The target was a DUF1508 domain-containing protein from Ralstonia, used with the following sequence: MQRTRNVKRHLWTSRPWRKSVAGHSYLRADGYITRIEAGSAAWRFEVRAIGATEICRCGDGFRSVEAARLAAFDAITDLLLKQAGRPASL

Its site comprised strand residues R18, K19, S20, H24, Y26, R28, I33, R35 and R48, together with loop residues V21, A22, I50 and T53. The binder was an antibody Fv that began as: VH: QVQLVQSGAEVKKPGASVKVSCKAFGYTFDFFVNHWVRQAPGQGLEWVGWIHSGNGKANYAQKFQGRVTMTRDTSISTAYMELSRLRSDDTAVYYCARTTEDEPWFEIWGQGTMVTVSS VL: DIQMTQSPSSVSASVGDRVTIACRASESIEDYLNWYQQRPGKAPQLLIYAASNLFSGVPSRFSGSGSGTDFTLTINSLQPEDFATYYCQQYEDYHLTFGGGTKLEIK

The predicted pose of the binder on its target:
């Protein structure tokens, strides 16, 4: 269980993240667009559903890009579990 | 609710300049990228360039380098495209369209502005 | 610049037909490709984003496929409102290019 999640998290952070027009790191995956950027004091992430303008999830205060990416993965995993309606099925 | 409204049709002589405006409604202008795409009569779509509405950074297709300037005024949520030293083959409908910073797919388009260049 | 080649340049078809339009990139663009429909006198409208994703409100008879250099737009059971011009557009390098267009005409 924990080992499988750690492998999935590693694969997520190894995906081909690309630079936006404004130079932010982003990824389109799993029905969402995730943006990673430097905040005022630390790294942050924002998650939006594809086609939506509103932020579904966000986080701040991460010490590294990798930490922000992993937090975004956890947020998207939670969103996907809610869509499935089976939080215990994982 | 979300829309782009462009300035009216223009008739210009060769050698003149034209400035087309694109006013945004129903969204936070500064977070998006404005593109300009033109279409000559009976022809296909041609990308002219983009400007980031928030930071003012712009990028132009090589064909238009030196003749096009894209600007914006964030206080009135308006993007502009100015094309100088006009030629008859610049006759086209000029569209503005917006995209996010990340994925430039054009879901919102202006109504188009016909620019006619004739002697 | 990445060149986009569409084929055919035009096609005649009847209501109810299945139509396939091709788009080829001069180099790999992965899945960074969109499809648009343009009716005469109107601005283009987004149909498909990122090669295969149906945009919100677009009828399910439209579908997209492909990756790398070869892409296809398919219209199943053609309707009267589908007679228009179709464009592909790549965005791999933020220096956008459109295909030459495919005009779909009523037979």
């Amino acid at each position: 269980m924990q080992r499988t999640r750690n492998v999935k998290r590693h694969l997520w952070t190894s995906r081909p993240w690309r630079k936006s027009v404004a130079g932010h790191s982003y990824l389109r995956a799993d029905g969402y667009i995730t943006r990673i950027e430097a905040g005022s004091a630390a790294w942050r992430f924002e998650v939006r559903a594809i086609g939506a303008t509103e932020i579904c999830r966000c986080g701040d205060g991460f010490r590294s890009v990798e930490a922000a990416r992993l937090a975004a993965f956890d947020a998207i995993t939670d969103l996907l579990l809610k869509q499935a309606g089976r939080p215990a099925s994982l | 609710q979300v829309q782009l409204v462009q300035s009216g049709a223009e008739v210009k002589k060769p050698g003149a300049s034209v400035k087309v405006s694109c006013k945004a409604f129903g969204y936070t202008f500064d977070f998006f990228v404005n593109h300009w795409v033109r279409q000559a009569p009976g022809q296909g779509l041609e990308w002219v360039g983009w400007i980031h509405s928030g930071n003012g950074k712009a990028n132009y297709a090589q064909k238009f380098q030196g003749r096009v300037t894209m600007t914006r005024d964030t206080s009135i949520s308006t993007a502009y495209m100015e094309l100088s030293r006009l030629r008859s083959d610049d006759t086209a409908v000029y569209y503005c369209a917006r995209t996010t910073e990340d994925e430039p797919w054009f879901e919102i388009w202006g109504q188009g502005t016909m620019v006619t260049v004739s002697s | 610049d990445i060149q986009m080649t569409q084929s055919p340049s035009s096609v005649s078809a009847s209501v109810g037909d299945r139509v396939t339009i091709a788009c080829r990139a001069s180099e790999s663009i992965e899945d960074y490709l969109n499809w648009y429909q343009q009716r005469p006198g109107k601005a283009p409208q987004l149909l498909i984003y990122a090669a295969s994703n149906l945009f919100s409100g677009v009828p399910s008879r439209f579908s997209g496929s492909g990756s790398g250099t070869d892409f296809t737009l398919t219209i199943n059971s053609l309707q009267p409102e589908d007679f228009a011009t179709y464009y592909c557009q790549q965005y791999e390098d933020y220096h956008l290019t459109f295909g030459g267009g495919t005009k779909l005409e009523i037979k």

Residues are numbered sequentially along each chain, not by an antibody convention. All structures and binding effects described here were predicted by computation, and none was measured. Each trial applied substitutions to the working design, the best design up to that point.

Trial 1 combined heavy-chain E101R and D102M with light-chain Y94S. Both acidic residues had formed salt bridges with target R35, and Y94 had hydrogen-bonded to target R18, K19 and Y26. The substitutions made predicted binding far weaker. The variant could not be placed reliably on the target, plausibly in part because a positive charge had replaced a negative one beside R35.

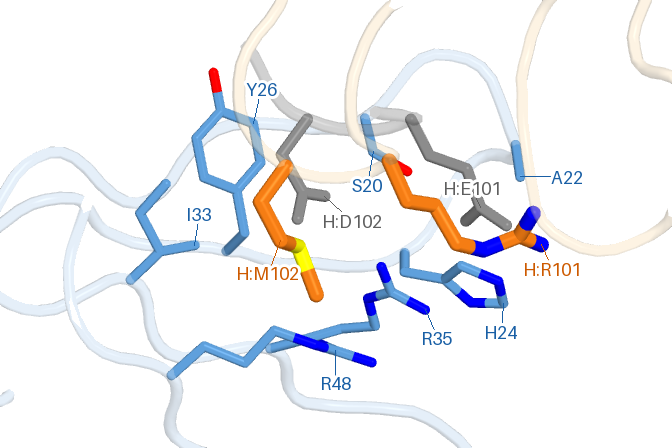
Heavy-chain D102M and E101R, overlaid on the earlier design's pose near target H24, Y26 and R35, with old side chains gray, new ones orange and target residues blue. In every panel, a dashed line is a polar contact in that particular model; the text follows the consensus of the predictions, so the two can differ.

Trial 2 introduced heavy-chain E101T and E103W with light-chain D31Y and Y94W. E101 had paired with target R35, E103 and D31 with target R28, and Y94 had rested against target R18, S20 and V21. Relative to the working design, the variant was predicted to bind much worse. No dependable binding mode emerged, perhaps because these arginines lost their acidic partners.

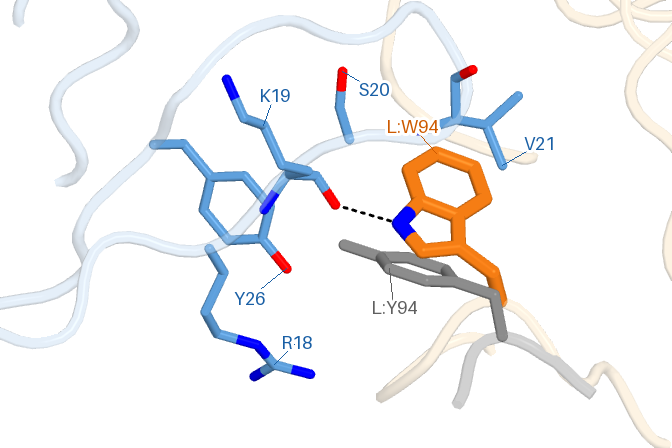
Light-chain Y94W beside target R18, S20, V21 and Y26.

Trial 3 made heavy-chain R98Q and D102L with light-chain Y32W and Y94S. R98 had lacked a stable target contact, D102 had engaged target Y26, I33 and R35, and both tyrosines had lain against target R18. The variant looked like a far poorer binder in the model. Its position was uncertain, although disruption around R18 and R35 was a possible cause.

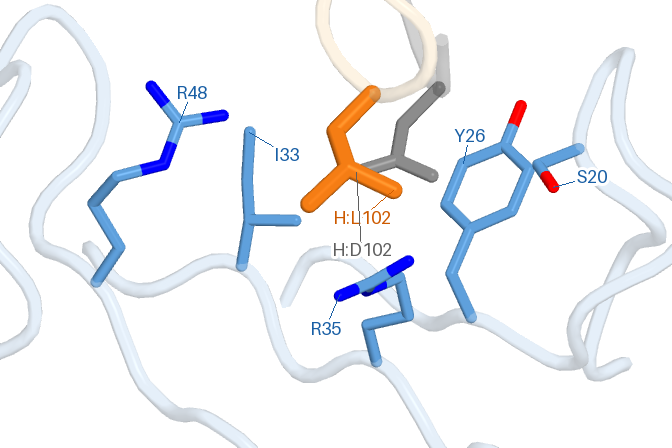
Heavy-chain D102L beside target Y26, I33 and R35.

Trial 4 joined heavy-chain W105P to light-chain Y49N and Y91F. W105 and Y49 had covered target I50, and Y91 had made a backbone hydrogen bond to target R18. These changes sharply reduced computed affinity and left the complex poorly defined. Removing both rings from I50 may have cost hydrophobic contact, and proline may have reshaped the loop.

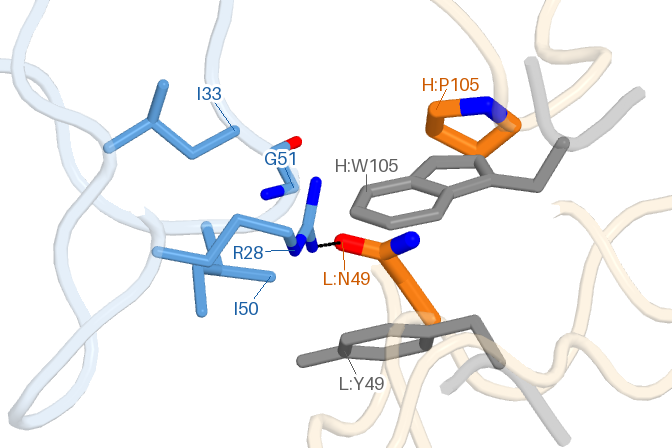
Light-chain Y49N and heavy-chain W105P near target R28, I33 and I50.

Trial 5 tested heavy-chain H52Y alone, in CDR-H2, where the histidine had only grazed target V21 and A22. The variant was expected to bind better and became the working design. The tyrosine packed against both residues, suggesting that its larger ring reached this nonpolar loop more fully. Elsewhere, heavy-chain T100 and E101 gained hydrogen bonds to target R48 and S20, respectively, while light-chain Y91 lost its bond to target R18 and heavy-chain D102 lost contact with target I33.

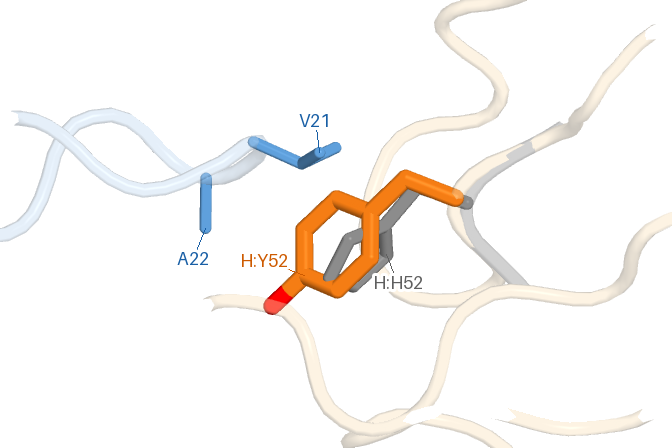
Heavy-chain H52Y beside target V21 and A22.

Trial 6 combined heavy-chain F31E, T100D and D102F. F31 had made no lasting contact, T100 had bonded to target R48, and D102 had touched target Y26 and formed salt bridges with target R35 and R48. The variant was modelled as a better binder, and all three substitutions were carried forward. F102 kept the backbone hydrogen bond to Y26 and lay against target S20, Y26, I33 and R35, whereas E31 and D100 made no stable contacts. Broader packing may have outweighed the lost salt bridges, but no substitution was isolated.

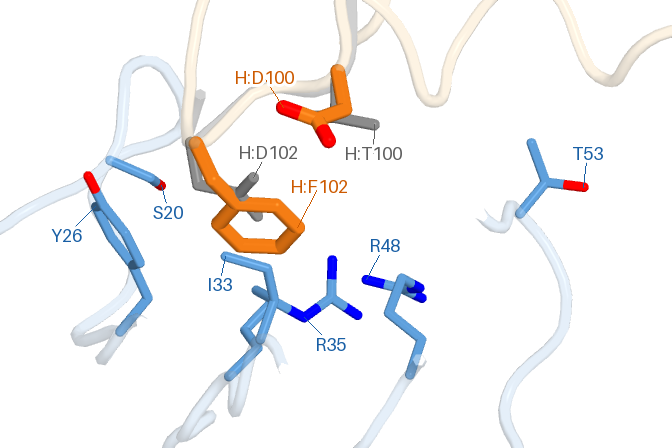
Heavy-chain D102F and T100D near target Y26, I33, R35 and R48.

Trial 7 introduced heavy-chain F32Q, Y52P, F102Q and W105Y. F32 had contacted target T53, Y52 target V21 and A22, F102 the surface around target Y26, and W105 target I50. Together they greatly weakened predicted binding. Q32 lost its contact, P52 and Y105 only brushed the target, and Q102 kept the phenylalanine's contacts except for R35. Thinner packing at several sites was the likely cause.

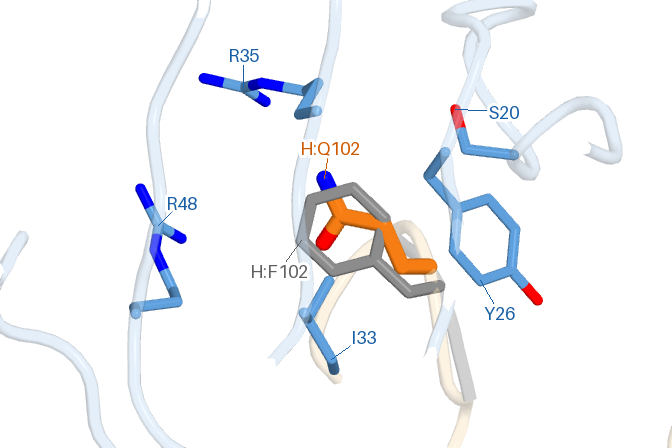
Heavy-chain F102Q beside target S20, Y26, I33 and R35.

Trial 8 paired heavy-chain E103Y with light-chain Y49M, Y91W and E92Y. E103 had bonded to target Y26 and R28, Y49 had touched target I50, Y91 had skirted target R18 and R28, and the E92 backbone had bonded to R18. Computed binding fell far below that of the working design. No reliable pose was found, leaving the lost salt bridge and crowding by larger rings as conjectures.

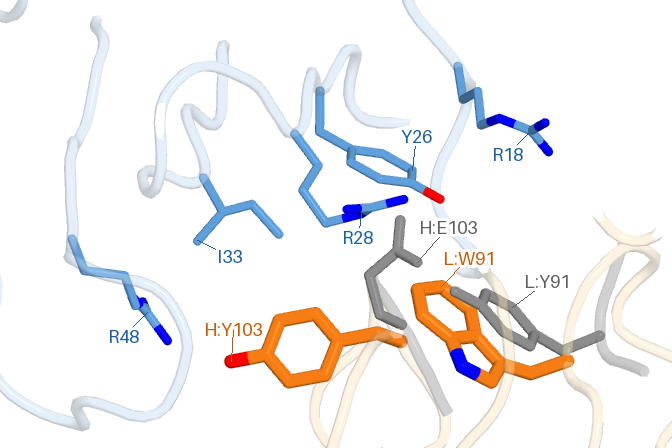
Heavy-chain E103Y and light-chain Y91W near target R18, Y26 and R28.

Trial 9 made light-chain D31N, Y49W and Y94V. D31 had paired with target R28, Y49 had met target I50, and Y94 had hydrogen-bonded to target R18 and Y26. The model indicated a much poorer binder with no settled orientation. Asparagine lacks the charge of D31, and valine the ring and hydroxyl of Y94, so either loss could have contributed.

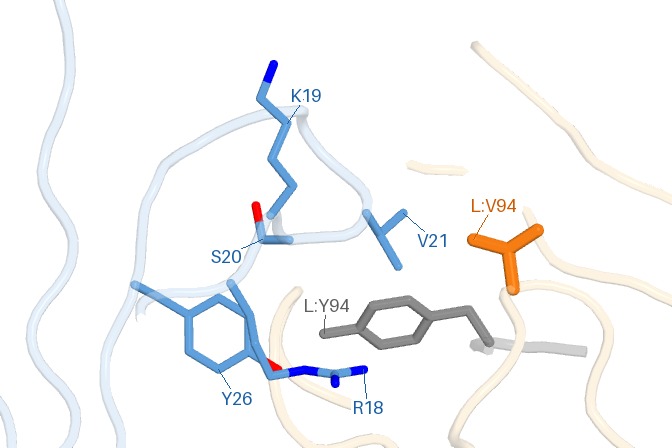
Light-chain Y94V beside target R18, S20, V21 and Y26.

Trial 10 combined the heavy-chain reversion F102D with light-chain D31Y and E92Q. F102 had packed around target Y26, D31 had paired with target R28, and the E92 backbone had bonded to target R18. The set lowered predicted affinity steeply, and its contacts could not be assigned. Because earlier designs had docked with D102, the reversion alone seemed an incomplete explanation.

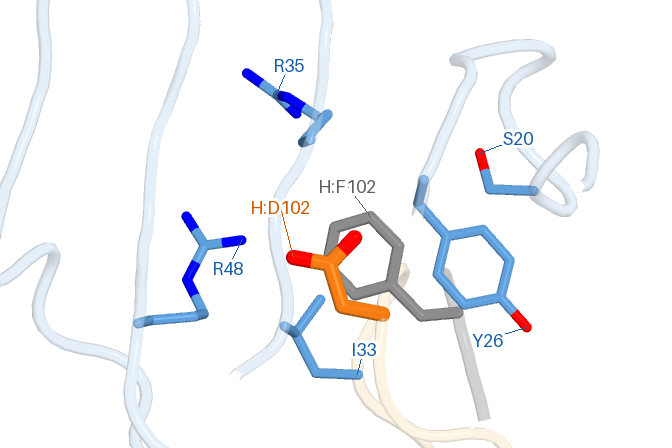
Heavy-chain F102D, overlaid on the earlier design's pose near target Y26, I33 and R35.

Trial 11 tested heavy-chain A58T, at a CDR-H2 position without a stable target contact. The variant was expected to bind about as well as the working design, which was retained. The threonine also stayed off the target, consistent with a peripheral position, although heavy-chain F32 lost its contact with target T53.

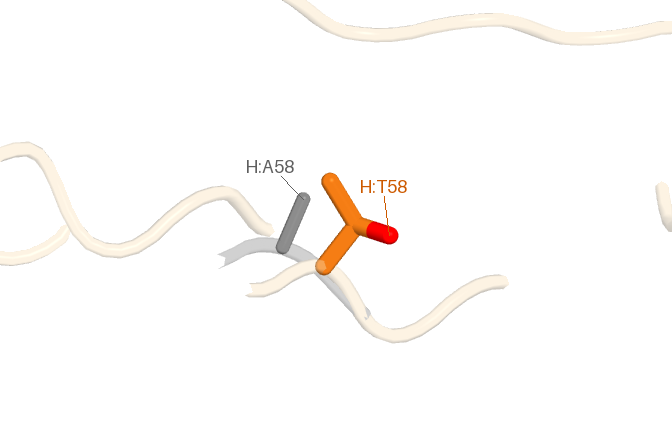
Heavy-chain A58T, with no target residue close enough to be drawn.

Trial 12 tested light-chain Y91R, in CDR-L3, where the tyrosine had made only glancing contact with target R18 and R28. The variant looked like a far weaker binder in the prediction. The arginine hydrogen-bonded to target Y26 but sat close to the positive charge of R18. That target residue lost hydrogen bonds to light-chain E92 and Y94 and instead bonded to light-chain E30 and Y32. Charge repulsion probably disturbed the network more than the new bonds could offset.

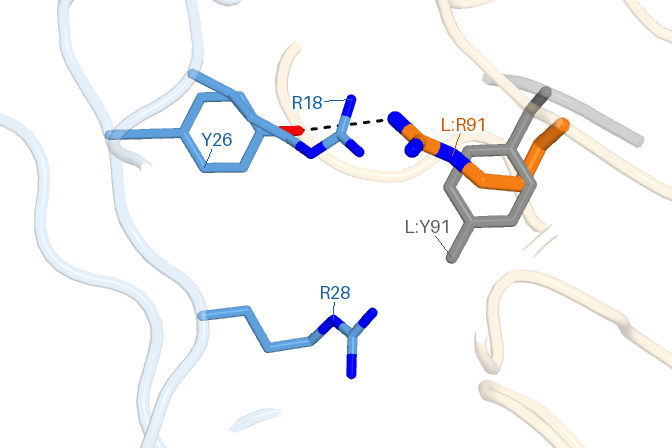
Light-chain Y91R beside target R18, Y26 and R28.

Trial 13 introduced heavy-chain N34I, F102Y, P104F and E107D. Only F102 had consistently touched the target, at S20, Y26, I33 and R35. The substitutions strengthened computed binding, and all four entered the working design. Y102 preserved those contacts and added a hydrogen bond to R35, while F104 packed against target V21 and heavy-chain V33 ceased to do so. I34 and D107 made no persistent contacts, so the two aromatic residues were the likelier contributors, though neither was introduced alone.

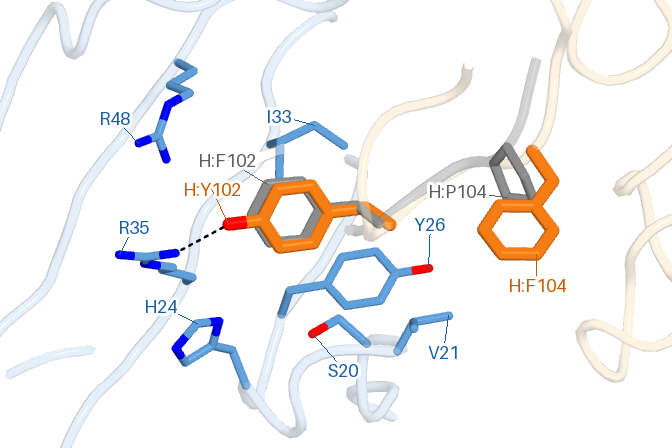
Heavy-chain F102Y and P104F near target V21, Y26, I33 and R35.

Trial 14 tested heavy-chain Y102G, removing the side chain that had spanned target S20, Y26, I33 and R35. The variant was predicted to bind worse than the working design. Glycine scarcely reached the target, and heavy-chain E103 and light-chain Y94 lost their hydrogen bonds to Y26. Heavy-chain D100 formed new bonds to target Y26 and R48, which apparently did not make up for the missing ring.

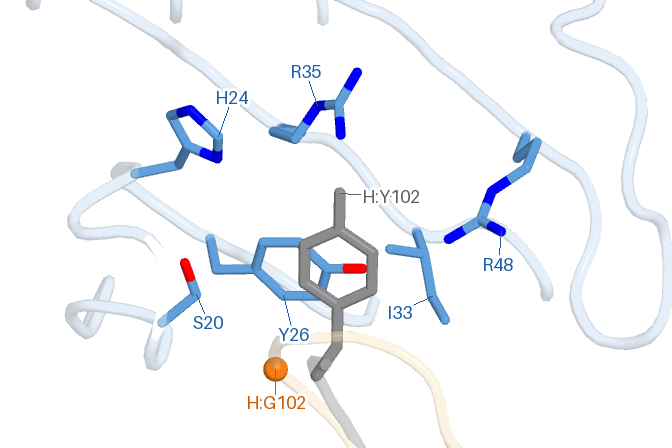
Heavy-chain Y102G beside target S20, Y26, I33 and R35.

Trial 15 combined heavy-chain Y52G and Y102L with light-chain A50V. Y52 had covered target V21 and A22, Y102 had filled the surface around target Y26, and A50 had grazed target R28. The variant was modelled as a much weaker binder. V50 packed against R28, but G52 lost contact and L102 no longer reached target S20 or I33 or hydrogen-bonded to target R35. Packing on target I50 and T53 also disappeared, suggesting a broad loss of aromatic contact.

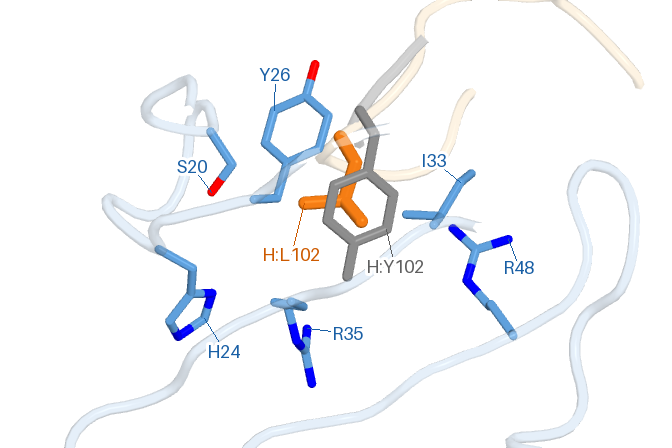
Heavy-chain Y102L beside target S20, Y26, I33 and R35.

Trial 16 made heavy-chain F32N and E103I with light-chain D31Y. F32 had touched target T53, and both acidic residues had formed salt bridges with target R28. The changes made expected binding far weaker. No trustworthy pose remained, possibly because R28 lost both charged partners.

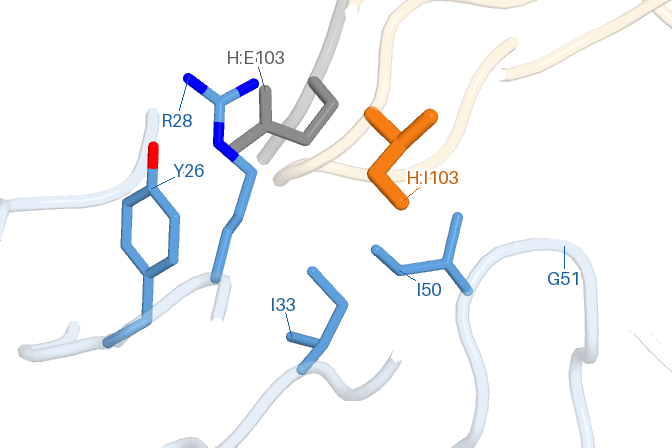
Heavy-chain E103I near target Y26, R28 and I33.

The best design overall came from trial 13 and differed from the start by heavy-chain F31E, N34I, H52Y, T100D, D102Y, P104F and E107D. It was predicted to bind far better than the starting design, through a confidently modelled interface. Its sequence was: VH: QVQLVQSGAEVKKPGASVKVSCKAFGYTFDEFVIHWVRQAPGQGLEWVGWIYSGNGKANYAQKFQGRVTMTRDTSISTAYMELSRLRSDDTAVYYCARTDEYEFWFDIWGQGTMVTVSS VL: DIQMTQSPSSVSASVGDRVTIACRASESIEDYLNWYQQRPGKAPQLLIYAASNLFSGVPSRFSGSGSGTDFTLTINSLQPEDFATYYCQQYEDYHLTFGGGTKLEIK

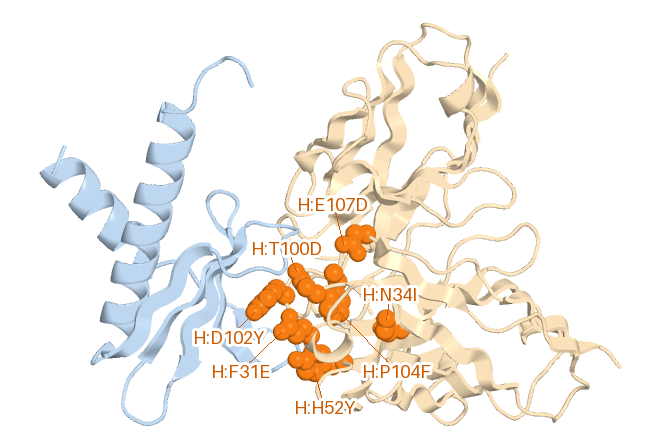
The final complex, with the target pale blue, the binder pale orange and side chains that differ from the start shown as orange spheres.

The predictions favored a binder that combined aromatic packing with acidic partners for the target's arginines, centered on CDR-H3. Single substitutions supported tyrosine over histidine at heavy-chain 52, against target V21 and A22, and over glycine at heavy-chain 102, against target S20, Y26, I33 and R35. Heavy-chain W50 and F104 added rings against V21, while heavy-chain W105 and light-chain Y49 covered target I50.

The favored designs also kept heavy-chain E101 facing target R35, heavy-chain E103 and light-chain D31 facing target R28, and light-chain Y94 bridging target R18 and Y26. Every variant that altered one of these lost a defined pose, although each carried other substitutions too. Not every salt bridge appeared necessary, since the aspartate at heavy-chain 102 gave way to a ring. The predictions disfavored positive charge at light-chain 91 beside target R18, stripping rings from the nonpolar patches, and replacing several established contacts at once.